Nanobody mutations at the surface of a tRNA(Ile)-lysidine/2-thiocytidine synthase domain

The starting design is a 117-residue nanobody that sets all three CDR loops against its target, a tRNA(Ile)-lysidine/2-thiocytidine synthase N-terminal domain-containing protein from Eubacteriales. Structures and outcomes alike are computed, not measured, and each effect reflects how favorably a prediction rates the interface.

Target: MDLQRLMSLLRQCMQRYDMVSAGDKIAVGLSGGKDSLTLLMGLKHLQRFYPVPYGLCAIHVGSGAPGSEADVETMRRFCEGLDVPFYFVDAKVYQIVFEIRKEKHPCSLCAKLRRGALNDKAMALGCNKIAYAHHQDDFIETSLMNLMLEGHYDCFPPVTHLDRTNLQVLRPMLMVKERDVIGFARRENLPVVKNPCPADGHTRRQDVKDFIRRSRDVFPQGRECLYASLLDYFDRNVTKNEKKRVKILRKRYFW

Starting nanobody: QVQLQESGGGLVQPGGSLRLSCAASGSRVRYNDVGWYRQAPGKQREPVAISFSSGRTSYAEPVKGRFTISRDNAQNKVYLQMNSLKPEDTAVYYCWLLRIFMESDSWGQGTQVTVSS

Predicted complex (target, then binder):
């Protein structure tokens, strides 16, 4: 995937779900992984071509892990090269939760706490939007895990309103495949840093990845149908007009 | 929608024991992180014990060796065994569940624990 394709997919997702209004200030949660670096670069280059102006900044929330300073500096230089303001927050996440820095924290709890610090910093900077780098594979895999392990037909939406903060979470990369993010990161030589978070529930996500891969032998279009169904679901829940369209489709489909 | 209902709170003398229970619905304890937080009057809510989906547990320093968190995945419940209770343990105790795949949490209504002579 080249930059032009990335910008096209971001624009399509952002327009489909009305993610951005004129004058919005968007903070990108920058983890230093391939997905967040891709998102920031894509949103920065898209600014010139998007129908309305938006501001952009990057926020990295550090875990306080020893030896992370070089990774923070790498992210800072990346943002400087893009002419995007970079902000670092040392949240000391594991000190807040339970222990002195020597104890490990599972990735899910660390991620939850980092989001709180990210949200606080974004509001302090005058941002009204936060962009997360969830991609198409995250979208499909999370929905299948919810369905098959929890018995719930749900997933994270393209846009989440945070009730207590008037802040909105945006997921502009939902149309971008993980393999294309990997290809983009390689093509652009993105300065990807390793995530220090230890393994937690990754075996379940890998099980779902393996299931989808094997299912192609029986259902060659199965993955694309899962993706299309998620878009249709959230299209129906965006506006009253979309709810009306869903009602018509359901009536026709369940004759 | 996740709902958490605590029970087992009450009044107990110093050195006594209580067992808190949390019944979860709308999400499966088996696949998620679950735990207990507490809030004393005039203080911020703080973590007490967390049982991670990986099988690991973590305890706040003041309760290590005295409190034990456990889960019953089949009944979709979480427990907190509290031994050697001290007046400092007096608080409202909240059940907590983090839906890992959604990265969103839910809270119970709380149960009062009072340790007084």

Numbering runs sequentially along each chain, not by an antibody scheme. In CDR1, S27, R28 and N32 hydrogen-bond to target E150. CDR2 lies against target F98, P106 and L109. CDR3 packs on the helical target residues S108, L109, K112, M145, N146 and L149, and forms salt bridges with target K112, R115 and D154. Each round mutates the template, the best design so far, and is compared with it.

Round 1. S58A removes the hydroxyl from a CDR2 serine that packs on target F98. The variant ranks about level with the template, which is kept. Alanine only grazes F98, so the serine's contact probably contributes little in this pose.

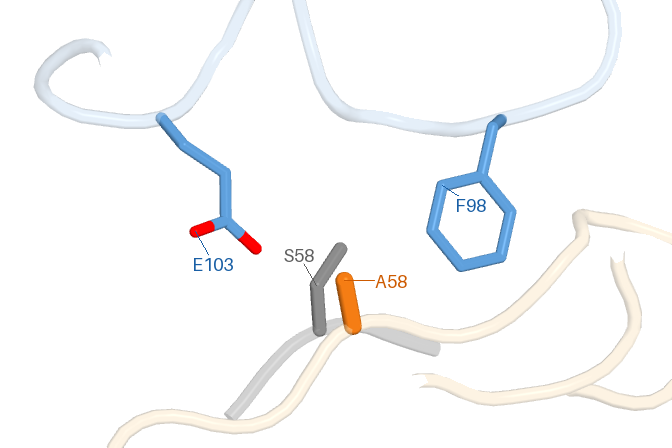
S58A is shown with target F98 and E103; in the close-ups, the old side chain is gray, the new one orange and the target's residues blue. In every panel, a dashed line is a polar contact in that particular model; the text follows the consensus of the predictions, so the two can differ.

Round 2. Y59F takes the hydroxyl off a CDR2 tyrosine that just brushes target F98. Predicted binding is essentially unchanged, and the mutation is not retained. F59 has no lasting contact with the target. Binder R99 gains a hydrogen bond to target N146 and binder M102 packs on target T142, without evident benefit.

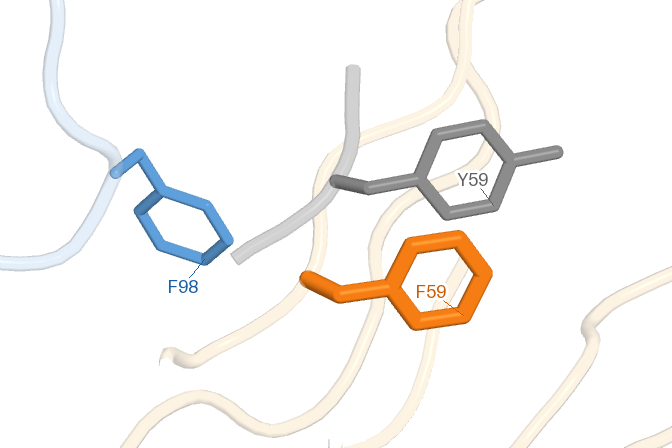
Y59F is shown with target F98.

Round 3. Y31I puts a branched aliphatic side chain in place of the CDR1 tyrosine that packs on target L149. The design ranks lower, so Y31 stays. No reliable pose emerges from which to read new contacts. Isoleucine may lack the reach and flat face with which the ring covers the leucine.

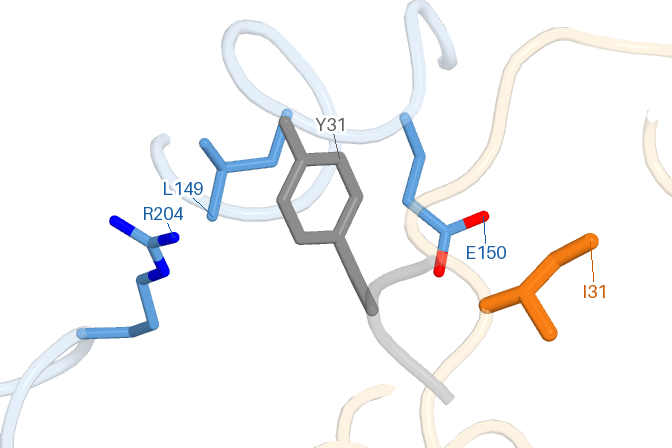
Y31I, with the variant laid onto the earlier design's pose, is shown beside target L149, E150 and R204.

Round 4. S27N enlarges a CDR1 residue that hydrogen-bonds to target E150. The ranking hardly moves, and the template stands. Asparagine only skims target L149 and E150, and binder G26 loses its backbone hydrogen bond to target H152. However, binder R28 gains a salt bridge with E150 and both packs on and hydrogen-bonds to H152, which may offset the losses.

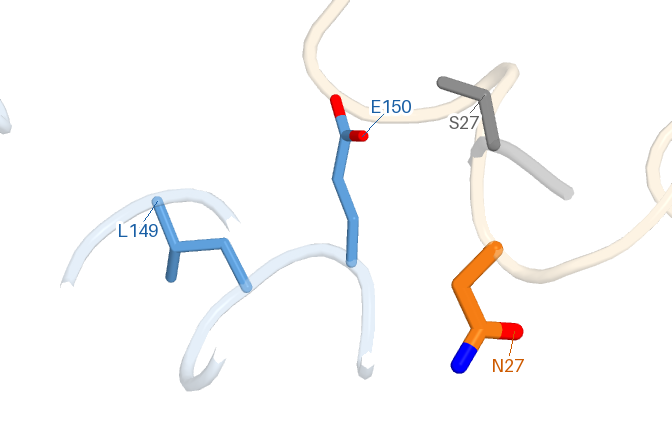
S27N, with the old binder laid onto the new pose, is shown beside target L149 and E150.

Round 5. Y59V replaces the ring that brushes target F98 with a small branched group. Predicted binding is neither stronger nor weaker, and the tyrosine remains. Valine, like phenylalanine, makes no consistent target contact, suggesting that position 59 is peripheral.

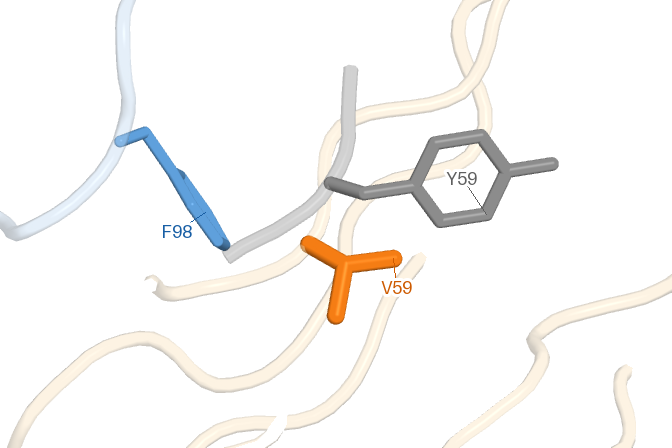
Y59V is shown with target F98.

Round 6. R56S+F101W+S104T alters CDR2 and CDR3. Binder R56 lies near the like-charged target K104, binder F101 packs on target M145, L149 and R204, and binder S104 has no regular target contact. This variant ranks higher and becomes the template.

S56 makes only glancing contact with target K104, and binder T104 stays clear of the target. W101 keeps M145 and L149, trades R204 for target N146 and E150, and hydrogen-bonds to N146 as an indole can. The extra R99 and M102 contacts of round 2 reappear. Relief of charge repulsion and the larger ring are both plausible causes, but this round cannot separate the three mutations.

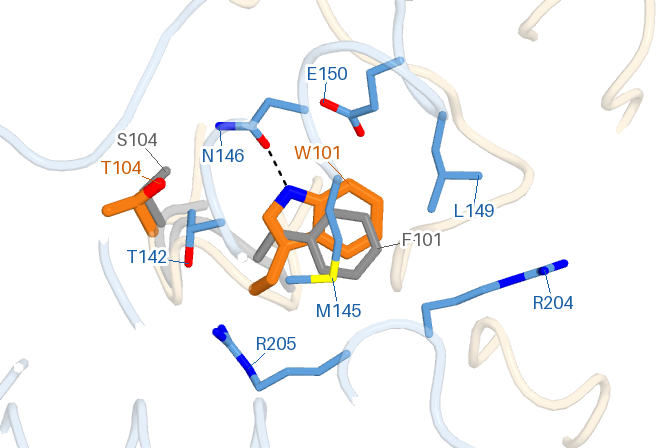
F101W and S104T are shown with target T142, M145, N146, L149, E150, R204 and R205.

Round 7. S27P substitutes proline for the CDR1 serine that hydrogen-bonds to target E150. Predicted binding is stronger, and the mutation is carried forward. The ring packs on target E150 and H152, and binder R28 now makes a backbone-to-backbone hydrogen bond with E150, although binder G26 loses its bond to H152. Proline restricts the backbone and may hold the loop in a suitable shape, while supplying packing that asparagine did not.

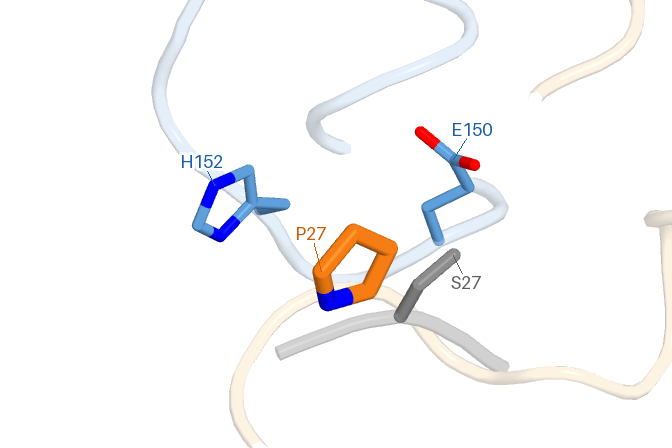
S27P is shown with target E150 and H152.

Round 8. S56Y places a large aromatic group in CDR2, where the template's serine grazes target E103. The result ranks lower and is set aside. Tyrosine makes only slight contact with target E99, the pose shifts, and target E150 loses both the packing of binder P27 and its backbone bond with binder R28. The added bulk seems to gain little locally while disturbing CDR1.

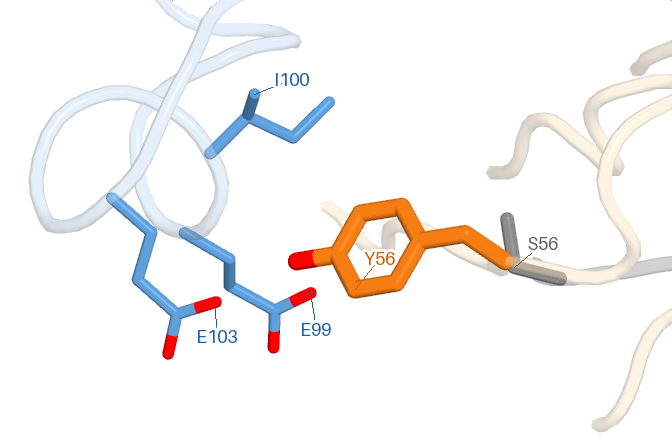
S56Y is shown with target E99, I100 and E103.

Round 9. S58Y+M102I+E103Y changes three contacting residues. In the current template, binder S58 hydrogen-bonds to the backbone of target I100 and packs on target R101. Binder M102 packs on target T142, N146, C155 and F156, while binder E103 packs on target R115 and forms a salt bridge with it. Predicted binding is far weaker, and all three mutations are dropped.

The variant has no dependable pose. Isoleucine may be too short and rigid to follow methionine's path, or either tyrosine may crowd the interface, but none can be singled out.

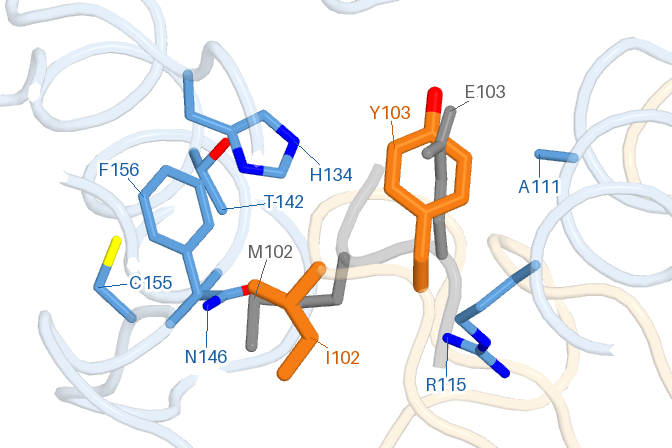
M102I and E103Y are shown with target A111, R115, H134, T142, N146, C155 and F156.

Round 10. R28Y+W101F pairs a CDR1 mutation with a return to the original ring in CDR3. Binder R28 packs on target E150 and bonds to its backbone; binder W101 packs on target M145, L149 and E150 and hydrogen-bonds to target N146. The pair ranks about the same as the template and is not adopted.

Y28 packs on target E150 and H152 without the backbone bond, and F101 returns to target M145, L149 and R204. Binder P27 loses its contact with H152, and binder D33 loses a hydrogen bond to target S108. Either both mutations are nearly neutral or their effects cancel.

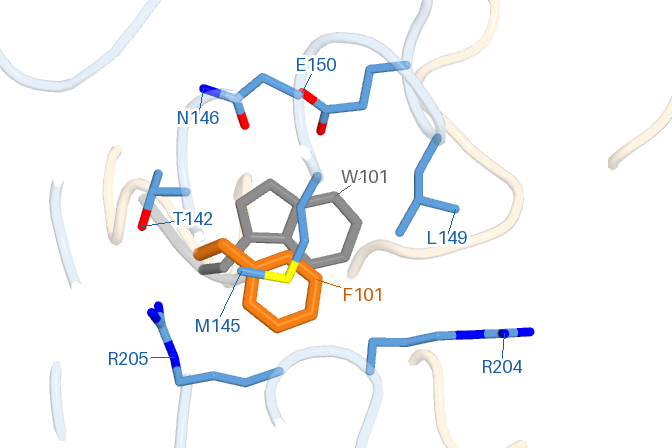
W101F is shown with target T142, M145, N146, L149, E150, R204 and R205.

Round 11. E103I removes the charge from the CDR3 glutamate that packs against target R115 and forms a salt bridge with it. Predicted binding holds steady, leaving the template as it is. In a shifted pose, isoleucine packs on target S108, A111, K112 and R115, and binder I100 gains a backbone hydrogen bond to S108. Binder D33 loses its bond to S108 and approaches the like-charged target D200. Lysine and arginine have long nonpolar stems, and packing along them may roughly repay these losses and the missing salt bridge.

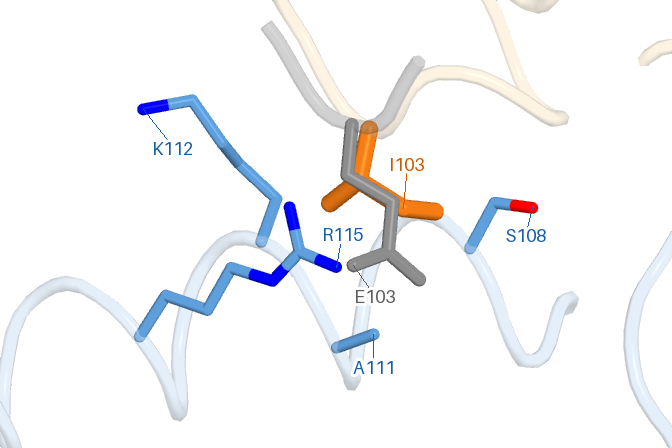
E103I is shown with target S108, A111, K112 and R115.

Round 12. I50L+S54N+S58H reworks CDR2. Binder I50 lightly touches target R101, binder S54 has no persistent contact, and binder S58 packs on R101 and hydrogen-bonds to the backbone of target I100. The combination ranks lower and is discarded.

L50 and N54 merely brush target L109 and P106, respectively, and H58 packs on target I100 without the hydrogen bond. The pose moves, pulling binder P27 off target E150 and H152. Binder R28 still bonds to E150 through its own backbone, but no longer backbone to backbone. As in round 8, a CDR2 change may be costing contacts in CDR1.

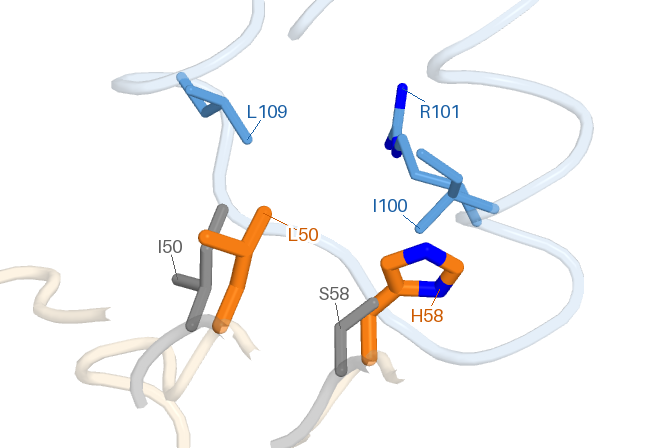
S58H and I50L are shown with target I100, R101 and L109.

Round 13. Y59F+T104E involves two marginal binder positions: Y59 grazes target I100, and T104 makes no stable contact. Predicted binding is weaker, so the template is kept. F59 still grazes I100, and binder E104 finds no partner. The pose shifts, with binder R28 replacing P27 against target H152 and losing its bond to the backbone of target E150. Y59F was neutral on the earlier template, which casts some suspicion on the new charge, but the mutated residues' contacts do not explain the result.

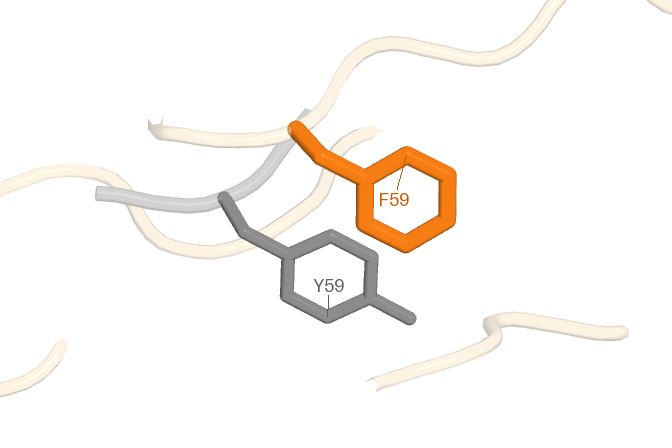
Y59F is shown, with no target residue close enough to be drawn.

Round 14. W101F+E103I combines two CDR3 mutations seen in separate rounds. Binder W101 packs on target M145, L149 and E150 and hydrogen-bonds to target N146, while binder E103 packs and pairs with target R115. The variant ranks higher and takes over as the template.

F101 keeps the packing but gives up the hydrogen bond. I103 lies along target S108, A111, K112 and R115, and the backbones of binder M102 and I103 both hydrogen-bond to R115. Binder I100 packs on target D200, while binder D33 again leaves S108 and nears D200. Since E103I alone was neutral, the smaller ring may let the loop settle into a position that suits the isoleucine.

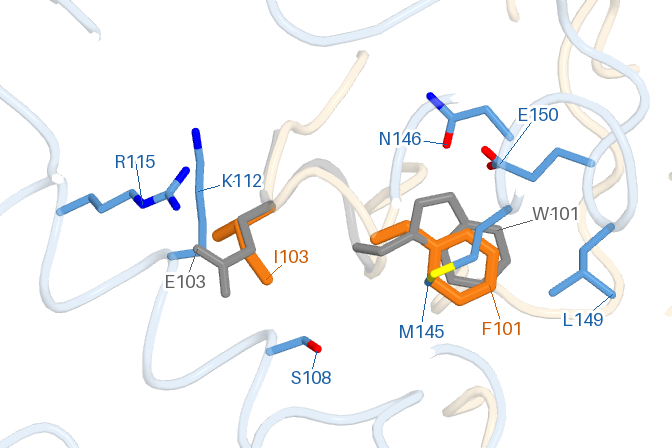
W101F and E103I are shown with target S108, K112, R115, M145, N146, L149 and E150.

The design from round 14 is the best overall. It carries S27P+R56S+E103I+S104T, with position 101 back to phenylalanine. It ranks far higher than the start, although its predicted interface is only moderately confident.

Final nanobody: QVQLQESGGGLVQPGGSLRLSCAASGPRVRYNDVGWYRQAPGKQREPVAISFSSGSTSYAEPVKGRFTISRDNAQNKVYLQMNSLKPEDTAVYYCWLLRIFMITDSWGQGTQVTVSS

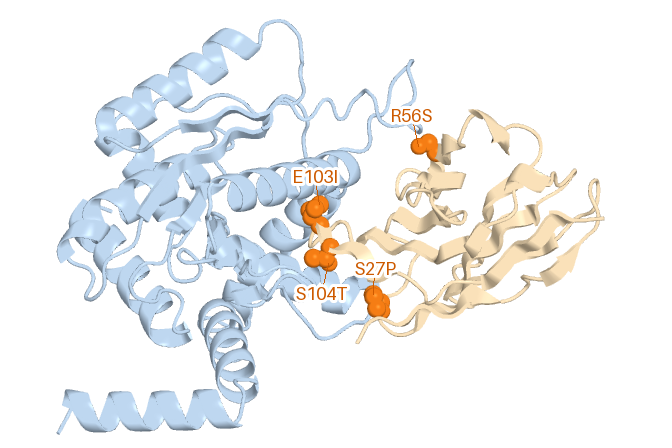
The whole final complex is shown with the target pale blue, the binder pale orange and the side chains that differ from the start as orange spheres.

For this target, the predictions favor an interface carried by CDR3 and CDR1. In CDR3, they favor an aromatic ring at 101 against target M145 and L149, specifically phenylalanine when isoleucine at 103 lies along target K112 and R115. Binder M102 reaches target C155 and F156, and was replaced only in a combination that ranked far lower. Binder W96, L98 and I100 provide nonpolar packing around target S108 and L109, while binder R99 pairs with target E150 and D154, and binder D105 with target K112; these five were never varied.

In CDR1, the predictions favor proline at 27 against target E150 and H152, and tyrosine over isoleucine at 31 against target L149. In CDR2, they favor a small, uncharged residue at 56 and show little preference at 59. They argue against bulk at 56 and, less certainly because these mutations came in groups, against larger residues at 58, an acid at binder position 104, and changes that draw CDR1 away from target E150.